User: The target is quinol monooxygenase YgiN from Roseateles: MSEPAEVELYVYYKLAGAQRQAALAAFAAACQGLSEPRPRLLLRQDEDPATALETWMEIHTGPRAEQTEAALATALAPFVQGGQRHIERFVPLSPLTSA

The starting antibody Fv, with heavy (HC) and light (LC) chains each numbered sequentially, is: VH: EVQLVQSGAEVKKPGASVKVSCKASGYTFTDAVDHWVRQAPGQGLEWIGYIRLNKGEITYRRKFQGRVTMTADTSTSTVYMELSSLRSEDTAVYYCARYVVSGNQLPQIYWGQGTLVTVSS VL: DVQVTQSPSSLSASVGDRVTITCRSSQSLYYFMGTYLLSWYLHKPGKAPQLLIYEASNRASGVPDRFSGSGSGTDFTLTISSLQPEDFATYYCQQTREKPLTFGQGTKVEIK

A model of the two together, with the target as the first chain:
């Protein structure tokens, strides 16, 4: 039987720019309880001019990706606009070997 | 009920300035993006600019650059738009509009009732 | 500057009619992950504008479901499925993708 594919989760959502520092603190606190690899956090450089909402992306990898995603979903729930976390699921493709 | 209340109608001569206020009531003044929009008689809506309170960022449409100033007073929950060197073409109803974000709720937009500014000799 | 152009400039309709208004942008309004930064407003004389649709297809809070938005890229549509007496107004699209945040010229919906 094949082994389970190692899923990577790409999670994005919007939040208020003014809450950035509080949300970063919540992210950091949640990550203290997590094993490696810890999720990456990215900020989309382009803001929505009308609302000043920011778009964040979390990237969860490794065998515990679903567990780390669940932890961040809980920790960031007070900040995520409309409770809407969008999740894209990927598995690694094996490109040709490195040069 | 959340309300934006604007200052009253103004009649001005060409060359003067006008300062329109927009005061929030019914919620805590925290994070907001305040837009100003006008409508001249028989014309459509025209965006003037915005002030983003969380970053102190201010942007004006180019045609108003140098004549418009937007400011905020968080202690009174009030934002201001001042337009100088008035011309008859500046006769319009001026609206403030505020996006308010609270926690994880979707942004809400609130509009002031409008302020008529008439520029006549 | 990004220009948005509405069509038609005006129309006459009866209560119960299906009404369609289009908005064309001079540039793509794509933002991120299928989102387009185009809003639709309703405006009546003597009243503040009312947001109907944001991000091209999302109804604002409290807006009846007879209002729907669609479109992508540069071409967007507001549809009123069954016109009601309170819907006779001027409608504006606004792009918020790039500053300045420009409005369309407006579409006046009049009673036939």
């Amino acid at each position: 039987m094949s082994e389970p594919a190692e899923v990577e989760l790409y999670v994005y959502y919007k939040l208020a720019g003014a809450q950035r520092q509080a949300a970063l603190a919540a992210f950091a606190a949640a990550c203290q309880g997590l094993s490696e690899p810890r999720p990456r956090l990215l900020l989309r450089q382009d803001e929505d001019p009308a609302t000043a909402l920011e778009t964040w992306m979390e990237i969860h990898t490794g065998p515990r990706a679903e567990q780390t995603e669940a932890a961040l979903a809980t920790a960031l729930a007070p900040f995520v606009q409309g409770g809407q976390r969008h999740i894209e699921r990927f598995v690694p493709l094996s490109p040709l070997t490195s040069a | 009920e959340v309300q934006l209340v604007q200052s009253g109608a103004e009649v001005k001569k060409p060359g003067a300035s006008v300062k329109v206020s927009c005061k929030a009531s019914g919620y805590t003044f925290t994070d907001a993006v305040d837009h100003w929009v006008r409508q001249a008689p028989g014309q459509g809506l025209e965006w003037i600019g915005y002030i983003r309170l969380n970053k102190g960022e201010i942007t004006y449409r180019r045609k108003f650059q140098g004549r418009v100033t937007m400011t905020a007073d968080t202690s009174t929950s009030t934002v201001y738009m001042e337009l100088s060197s008035l011309r008859s073409e500046d006769t319009a109803v001026y609206y403030c509009a505020r996006y308010v974000v609270s926690g994880n709720q979707l942004p809400q937009i609130y509009w002031g009732q409008g302020t008529l500014v008439t520029v006549s000799s | 500057d990004v220009q948005v152009t509405q069509s038609p400039s005006s129309l006459s309709a009866s209560v119960g009619d299906r009404v369609t208004i289009t908005c064309r942008s001079s540039q793509s309004l794509y933002y991120f992950m299928g989102t387009y930064l185009l809003s639709w407003y309703l405006h009546k004389p003597g009243k503040a504008p009312q947001l109907l649709i944001y991000e091209a297809s999302n109804r604002a809070s409290g807006v009846p479901d007879r209002f729907s938005g669609s479109g992508s890229g540069t071409d967007f549509t507001l549809t009123i499925s069954s016109l009601q007496p309170e819907d006779f107004a001027t409608y504006y699209c606004q792009q918020t993708r790039e500053k300045p945040l420009t409005f369309g010229q407006g579409t006046k919906v009049e009673i036939k």

Model: All structures and binding outcomes here are computational predictions, and none has been measured.

User: What happens with HC Arg52→Asn and HC Pro107→Leu? The arginine forms a salt bridge with target Glu47 and touches Ala52, while the proline rests on target Leu53.

Model: Predicted binding is about the same, so the start remains the running best. Both new residues meet target Thr51, the asparagine only faintly. The salt bridge seems dispensable here.

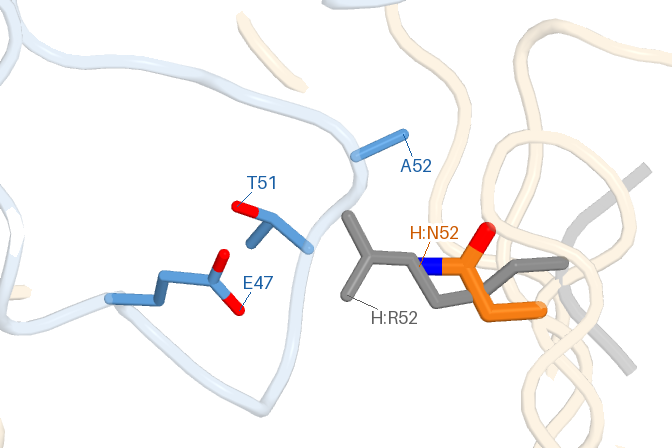
HC Arg52→Asn is shown with the old side chain gray, the new orange, and target Glu47, Thr51 and Ala52 blue. Each close-up shows one of several predicted models, with close polar atoms joined by dashes; the text counts only contacts that most of the models share.

User: And LC Tyr31→Trp with LC Met33→Phe? The tyrosine contacts target Arg44 and Asp46 through Asp48, and the methionine touches Tyr12.

Model: This variant is predicted to strengthen binding and becomes the running best. The tryptophan gives up hydrogen bonds to the target's loop but lies across Asp46 through Pro49, and the phenylalanine adds target Glu88. Broader aromatic contact probably helps, though neither swap is isolated.

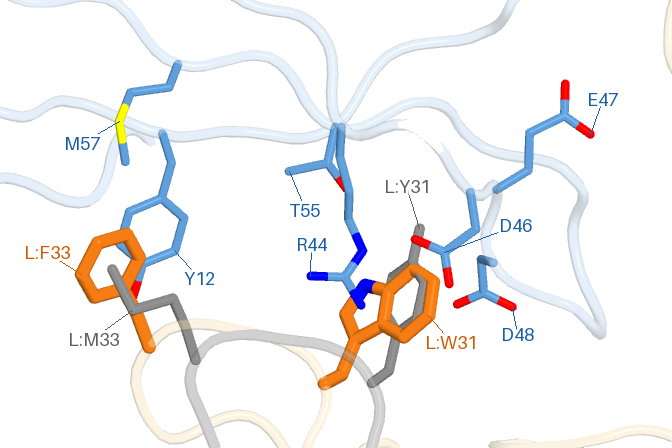
LC Tyr31→Trp and Met33→Phe appear with target Tyr12, Arg44 and Asp46 through Asp48.

User: What about LC Glu55→Arg and LC Leu101→Tyr? The glutamate pairs with target Lys14 near Asp48, and the leucine touches Pro49 and Ala50.

Model: Together they are predicted to weaken binding greatly. No reliable pose emerges, so repulsion from target Lys14 and crowding by the tyrosine are only guesses.

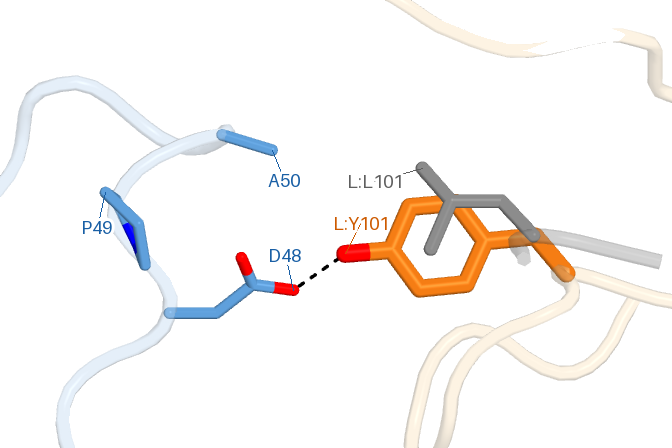
LC Leu101→Tyr appears with target Asp48, Pro49 and Ala50.

User: Suppose that glutamate gets LC Glu55→His, alongside HC Leu106→Ala, whose leucine touches target Gly82?

Model: Predicted binding weakens sharply. The histidine hydrogen-bonds to target Asp48, and the alanine only grazes Gln81. Losing the salt bridge, the leucine's packing, or both may be responsible.

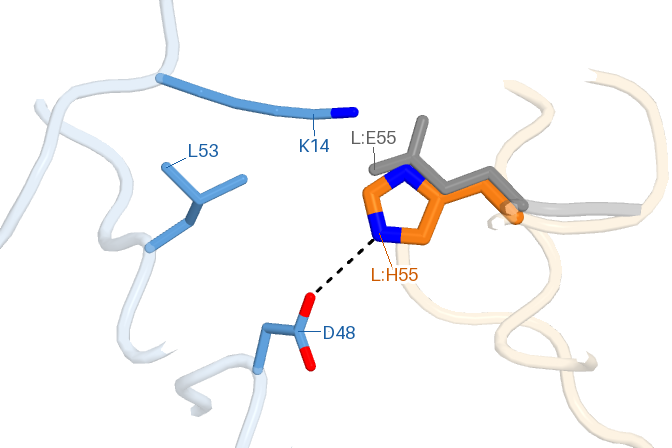
LC Glu55→His appears near target Lys14 and Asp48, with the old binder overlaid on the new pose.

User: What does LC Leu37→Val do alone? The leucine just brushes target Asp48 and Pro49.

Model: It is predicted to strengthen binding and is kept. Valine makes little contact itself, but LC Trp31 gains target Lys14 and a hydrogen bond to Thr55, while LC Phe32 gains target Tyr13. A smaller neighbor may let these rings settle.

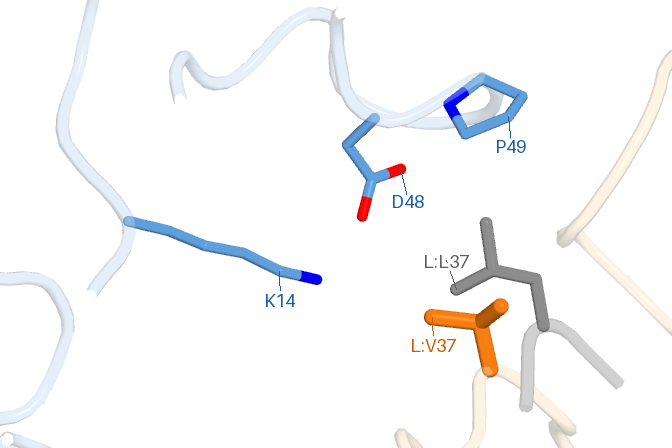
LC Leu37→Val appears with target Lys14, Asp48 and Pro49.

User: How about HC Asn104→Gln with LC Trp31→Asn? The original asparagine hydrogen-bonds to the target backbone at Ala77, Pro78 and Gly82, and the tryptophan spans Lys14, Arg44 and the acidic loop.

Model: Binding is predicted to weaken greatly. There is no dependable pose, but the swaps plausibly disturb two closely fitted patches.

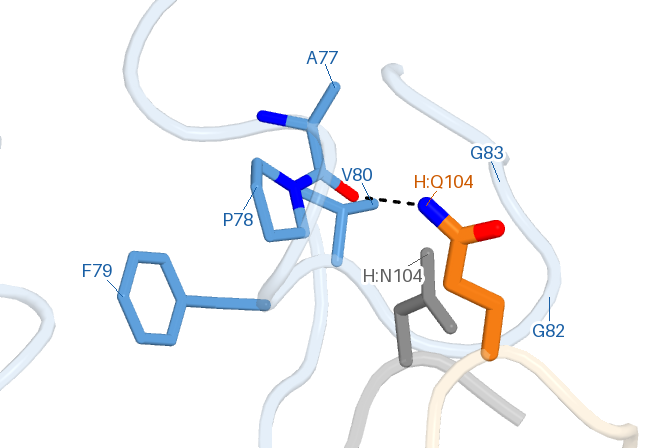
HC Asn104→Gln appears with target Ala77 through Val80 and Gly82.

User: And HC Gly56→Asp, where the glycine has no consistent target contact?

Model: Predicted binding is essentially unchanged, and the running best stays. The aspartate finds no lasting partner either, which probably explains it.

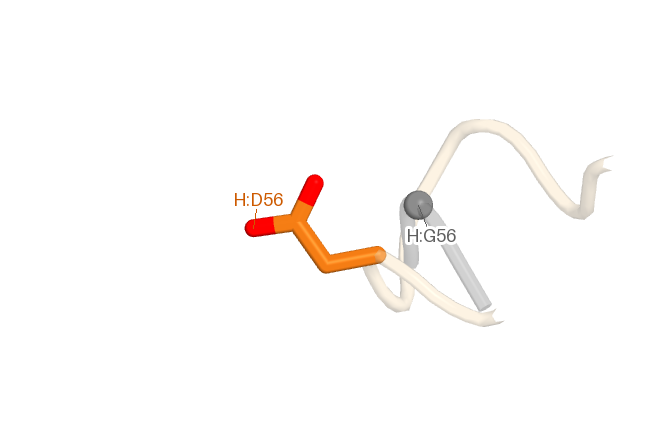
HC Gly56→Asp appears with no target residue near enough to draw.

User: What if HC Arg52→Asn accompanies LC Trp31→Tyr? Both old residues contact target Glu47, the tryptophan as part of its wide footprint.

Model: The pair is predicted to weaken binding severely. The salt bridge goes, and tyrosine no longer packs against target Lys14, Asp48 or Pro49. Since the HC swap appeared in a neutral variant, the smaller ring is the likelier cause.

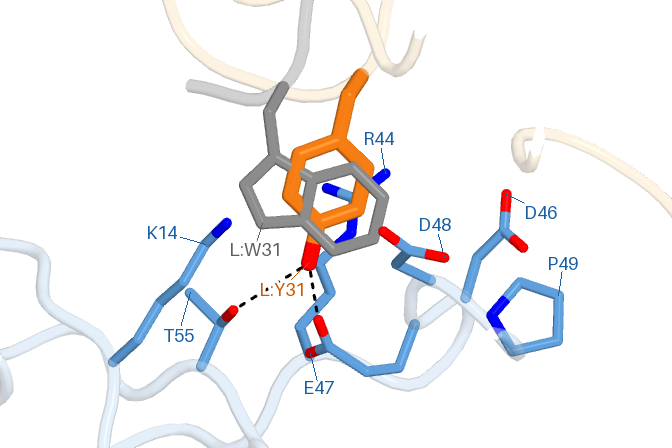
LC Trp31→Tyr appears with target Lys14, Arg44 and Asp46 through Pro49.

User: What about LC Trp31→Glu in that same footprint, plus LC Leu101→Ile beside target Pro49 and Ala50?

Model: This is predicted to weaken binding. The glutamate forms salt bridges with target Lys14 and Arg44 but sits near Asp48, and LC Glu55 loses its own bridge. The isoleucine keeps only target Ala50. Charge pairing apparently cannot replace the ring.

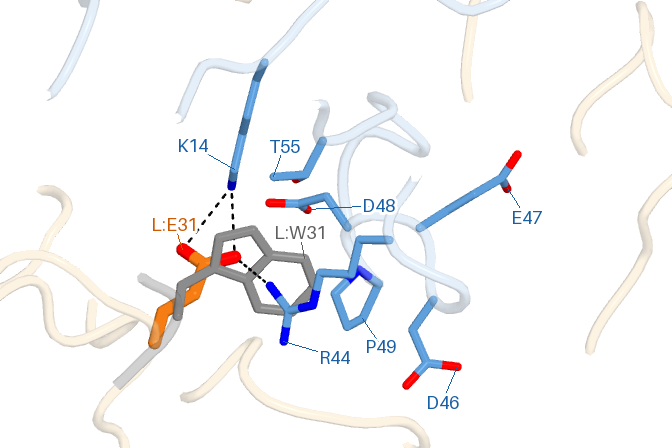
LC Trp31→Glu appears with target Lys14, Arg44 and Asp48.

User: And HC Asp34→Phe with LC Lys99→Phe? The aspartate has no stable target contact, and the lysine lies against target Pro49.

Model: Predicted binding strengthens, making this the running best. LC Phe99 still meets target Pro49, while HC Phe34 stays off the interface. Aromatic rings often suit proline, but the contacts don't reveal which swap helps.

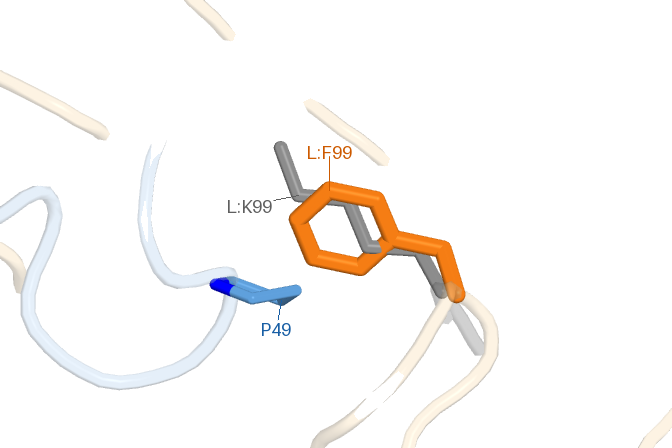
LC Lys99→Phe appears with target Pro49.

User: How do HC Val33→Leu and LC Phe32→Gly fare? The valine skims target Ala50 through Ala52, and the phenylalanine contacts Tyr12 through Lys14, Thr55 and His86.

Model: They are predicted to weaken binding greatly. Leucine rests against target Ala52, but glycine scarcely reaches the target, probably leaving the ring's site unfilled.

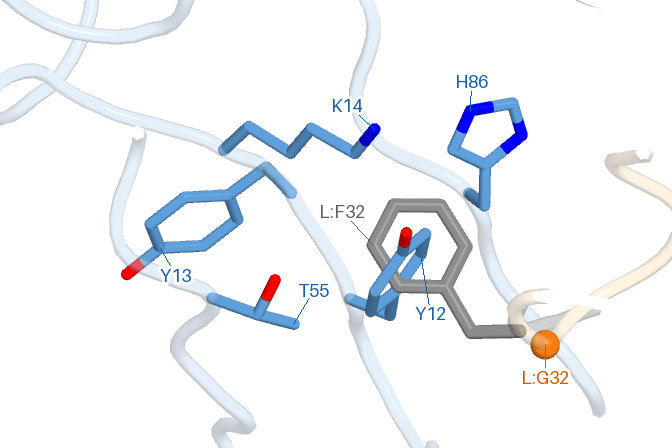
LC Phe32→Gly appears with target Tyr12 through Lys14, Thr55 and His86.

User: What of LC Phe33→His and LC Leu101→Gln? The phenylalanine lies on target Tyr12, Ile87 and Glu88, the leucine on Ala50.

Model: Much weaker binding is predicted, without a trustworthy pose. Making two nonpolar contacts polar may be the cost.

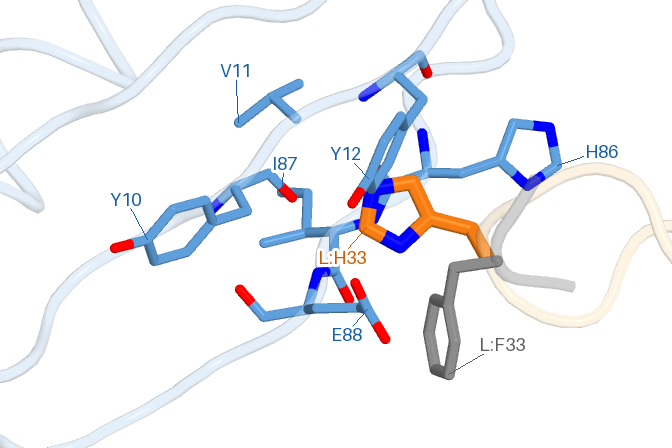
LC Phe33→His is overlaid on the earlier pose, near target Tyr12 and His86 through Glu88.

User: And HC Asp31→Phe with LC Trp31→Gln? The aspartate grazes target Ala18, and the tryptophan covers Lys14, Arg44 and Glu47 through Pro49.

Model: This variant is predicted to weaken binding markedly. Phenylalanine packs against target Ala18 and glutamine hydrogen-bonds to Lys14, but the lost tryptophan surface likely outweighs both.

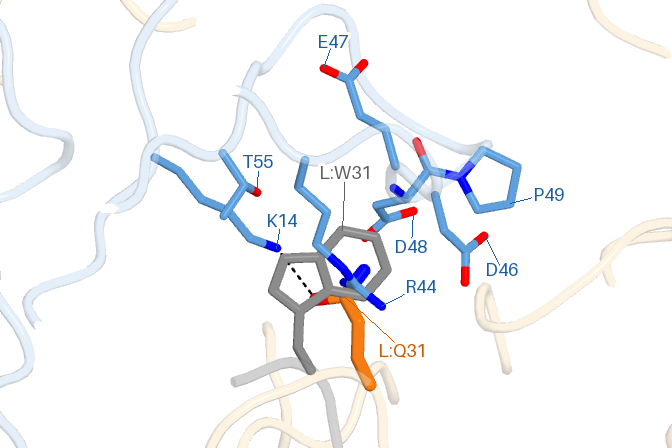
LC Trp31→Gln appears with target Lys14, Arg44 and Asp46 through Pro49.

User: What about the reversions LC Trp31→Tyr and LC Phe99→Lys? Both current rings touch target Pro49.

Model: Predicted binding drops steeply. Tyrosine hydrogen-bonds to the target backbone at Asp46 and Asp48 but packs only against Arg44, and lysine hardly reaches Pro49. Coverage seems to matter more than those bonds.

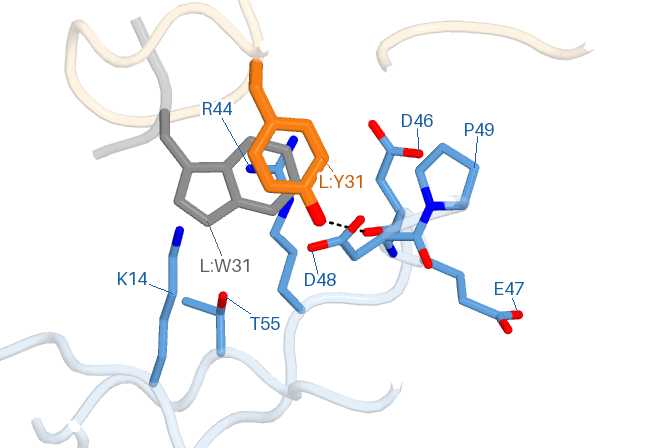
LC Trp31→Tyr appears with target Arg44, Asp46, Asp48 and Pro49.

User: How do HC Arg52→Asn and LC Trp31→Tyr fare on the present running best, where both old residues still contact target Glu47?

Model: Again they are predicted to weaken binding greatly. Tyrosine keeps much of the footprint this time, but misses target Pro49 and Thr55. The salt bridge disappears and LC Phe32 loses contacts, so the cost may be shared.

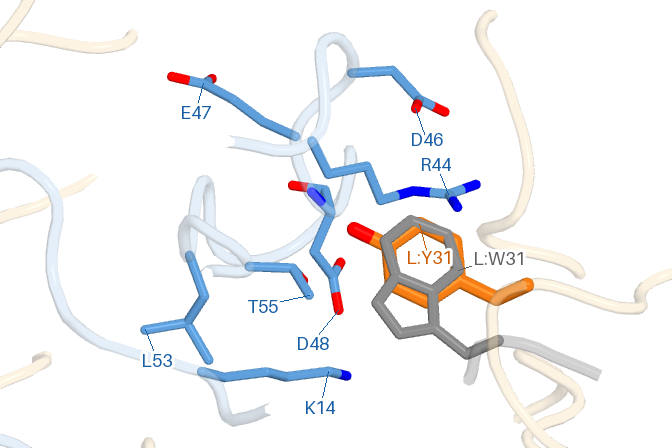
LC Trp31→Tyr appears with target Lys14, Arg44, Glu47 and Asp48.

User: And HC Asp31→Glu with HC Leu106→Tyr? The aspartate brushes target Ala18, and the leucine touches Gly82.

Model: The pair is predicted to strengthen binding and is carried forward. Glutamate packs against target Ala18 and tyrosine against Thr51. Longer reach may help at either position.

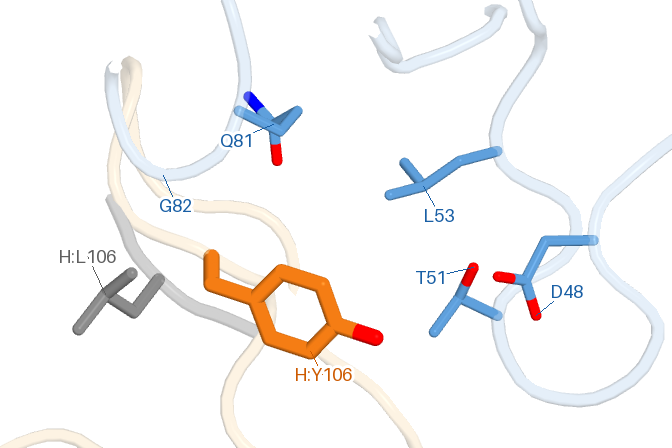
HC Leu106→Tyr appears with target Thr51, Leu53 and Gly82.

User: What about HC Gln105→Glu and HC Pro107→Leu? The glutamine skims target Gln81 and Gly82, and the proline rests on Leu53.

Model: Predicted binding holds about level, so neither is kept. Glutamate makes a backbone hydrogen bond with target Gly82 and leucine meets Thr51, but lost bonds to target Ala77 and Gln81 may offset this.

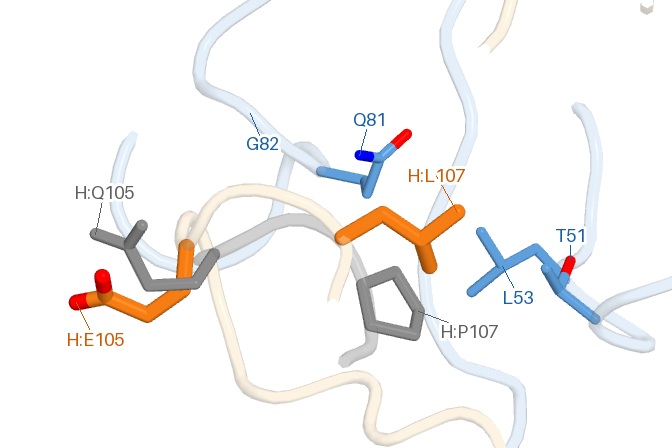
HC Gln105→Glu and Pro107→Leu appear with target Thr51, Leu53, Gln81 and Gly82.

User: And HC His35→Trp with LC Phe33→Gln? The histidine hydrogen-bonds to target Ala50's backbone, and the phenylalanine contacts Tyr12 and His86 through Glu88.

Model: Binding is predicted to weaken drastically, with no reliable pose. Crowding by tryptophan or loss of the phenyl ring could be responsible.

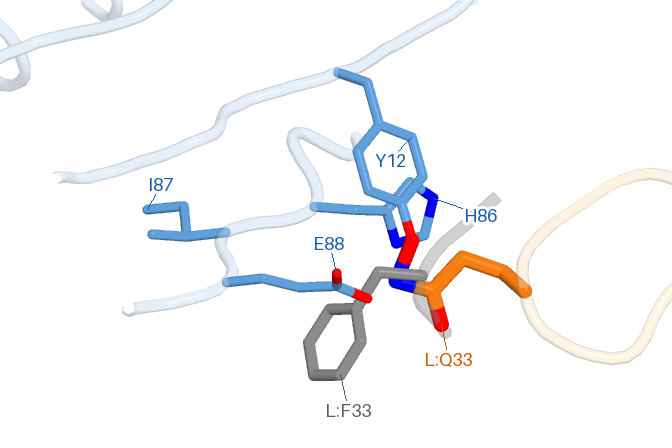
LC Phe33→Gln appears with target Tyr12 and His86 through Glu88.

User: Which design is best overall, and what does this target want?

Model: The best carries HC Asp31→Glu, Asp34→Phe and Leu106→Tyr, with LC Tyr31→Trp, Met33→Phe, Leu37→Val and Lys99→Phe. It is predicted to bind far more strongly than the start: VH: EVQLVQSGAEVKKPGASVKVSCKASGYTFTEAVFHWVRQAPGQGLEWIGYIRLNKGEITYRRKFQGRVTMTADTSTSTVYMELSSLRSEDTAVYYCARYVVSGNQYPQIYWGQGTLVTVSS VL: DVQVTQSPSSLSASVGDRVTITCRSSQSLYWFFGTYVLSWYLHKPGKAPQLLIYEASNRASGVPDRFSGSGSGTDFTLTISSLQPEDFATYYCQQTREFPLTFGQGTKVEIK

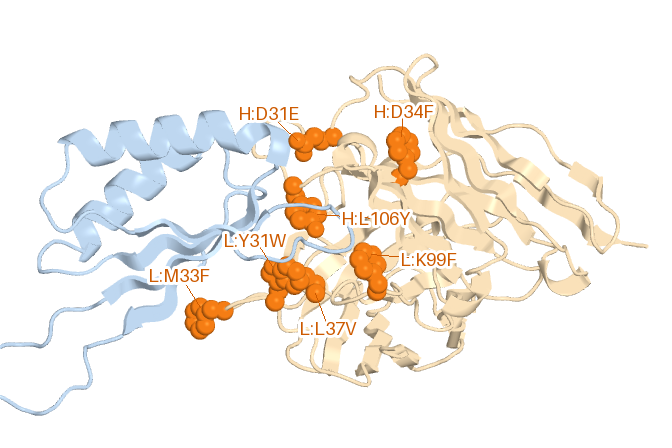
The final complex shows the target pale blue, the binder pale orange and the changed side chains as orange spheres.

User: What should a designer take from it?

Model: The predictions favor an aromatic run of LC Trp31, Phe32 and Phe33, covering the target's strands around Tyr12 and His86 and its loop from Arg44 to Pro49, with a compact LC Val37 nearby. They favor keeping LC Glu55 opposite target Lys14, HC His35 and LC Leu101 against target Ala50, and HC Asn104 on the target backbone near Ala77. LC Phe99, HC Glu31 and HC Tyr106 supply further packing. Apart from LC Val37, these preferences rest on paired swaps.

They disfavor shrinking the aromatic run or making it polar, even for new hydrogen bonds or salt bridges, and they caution against bulkier rings beside target Ala50.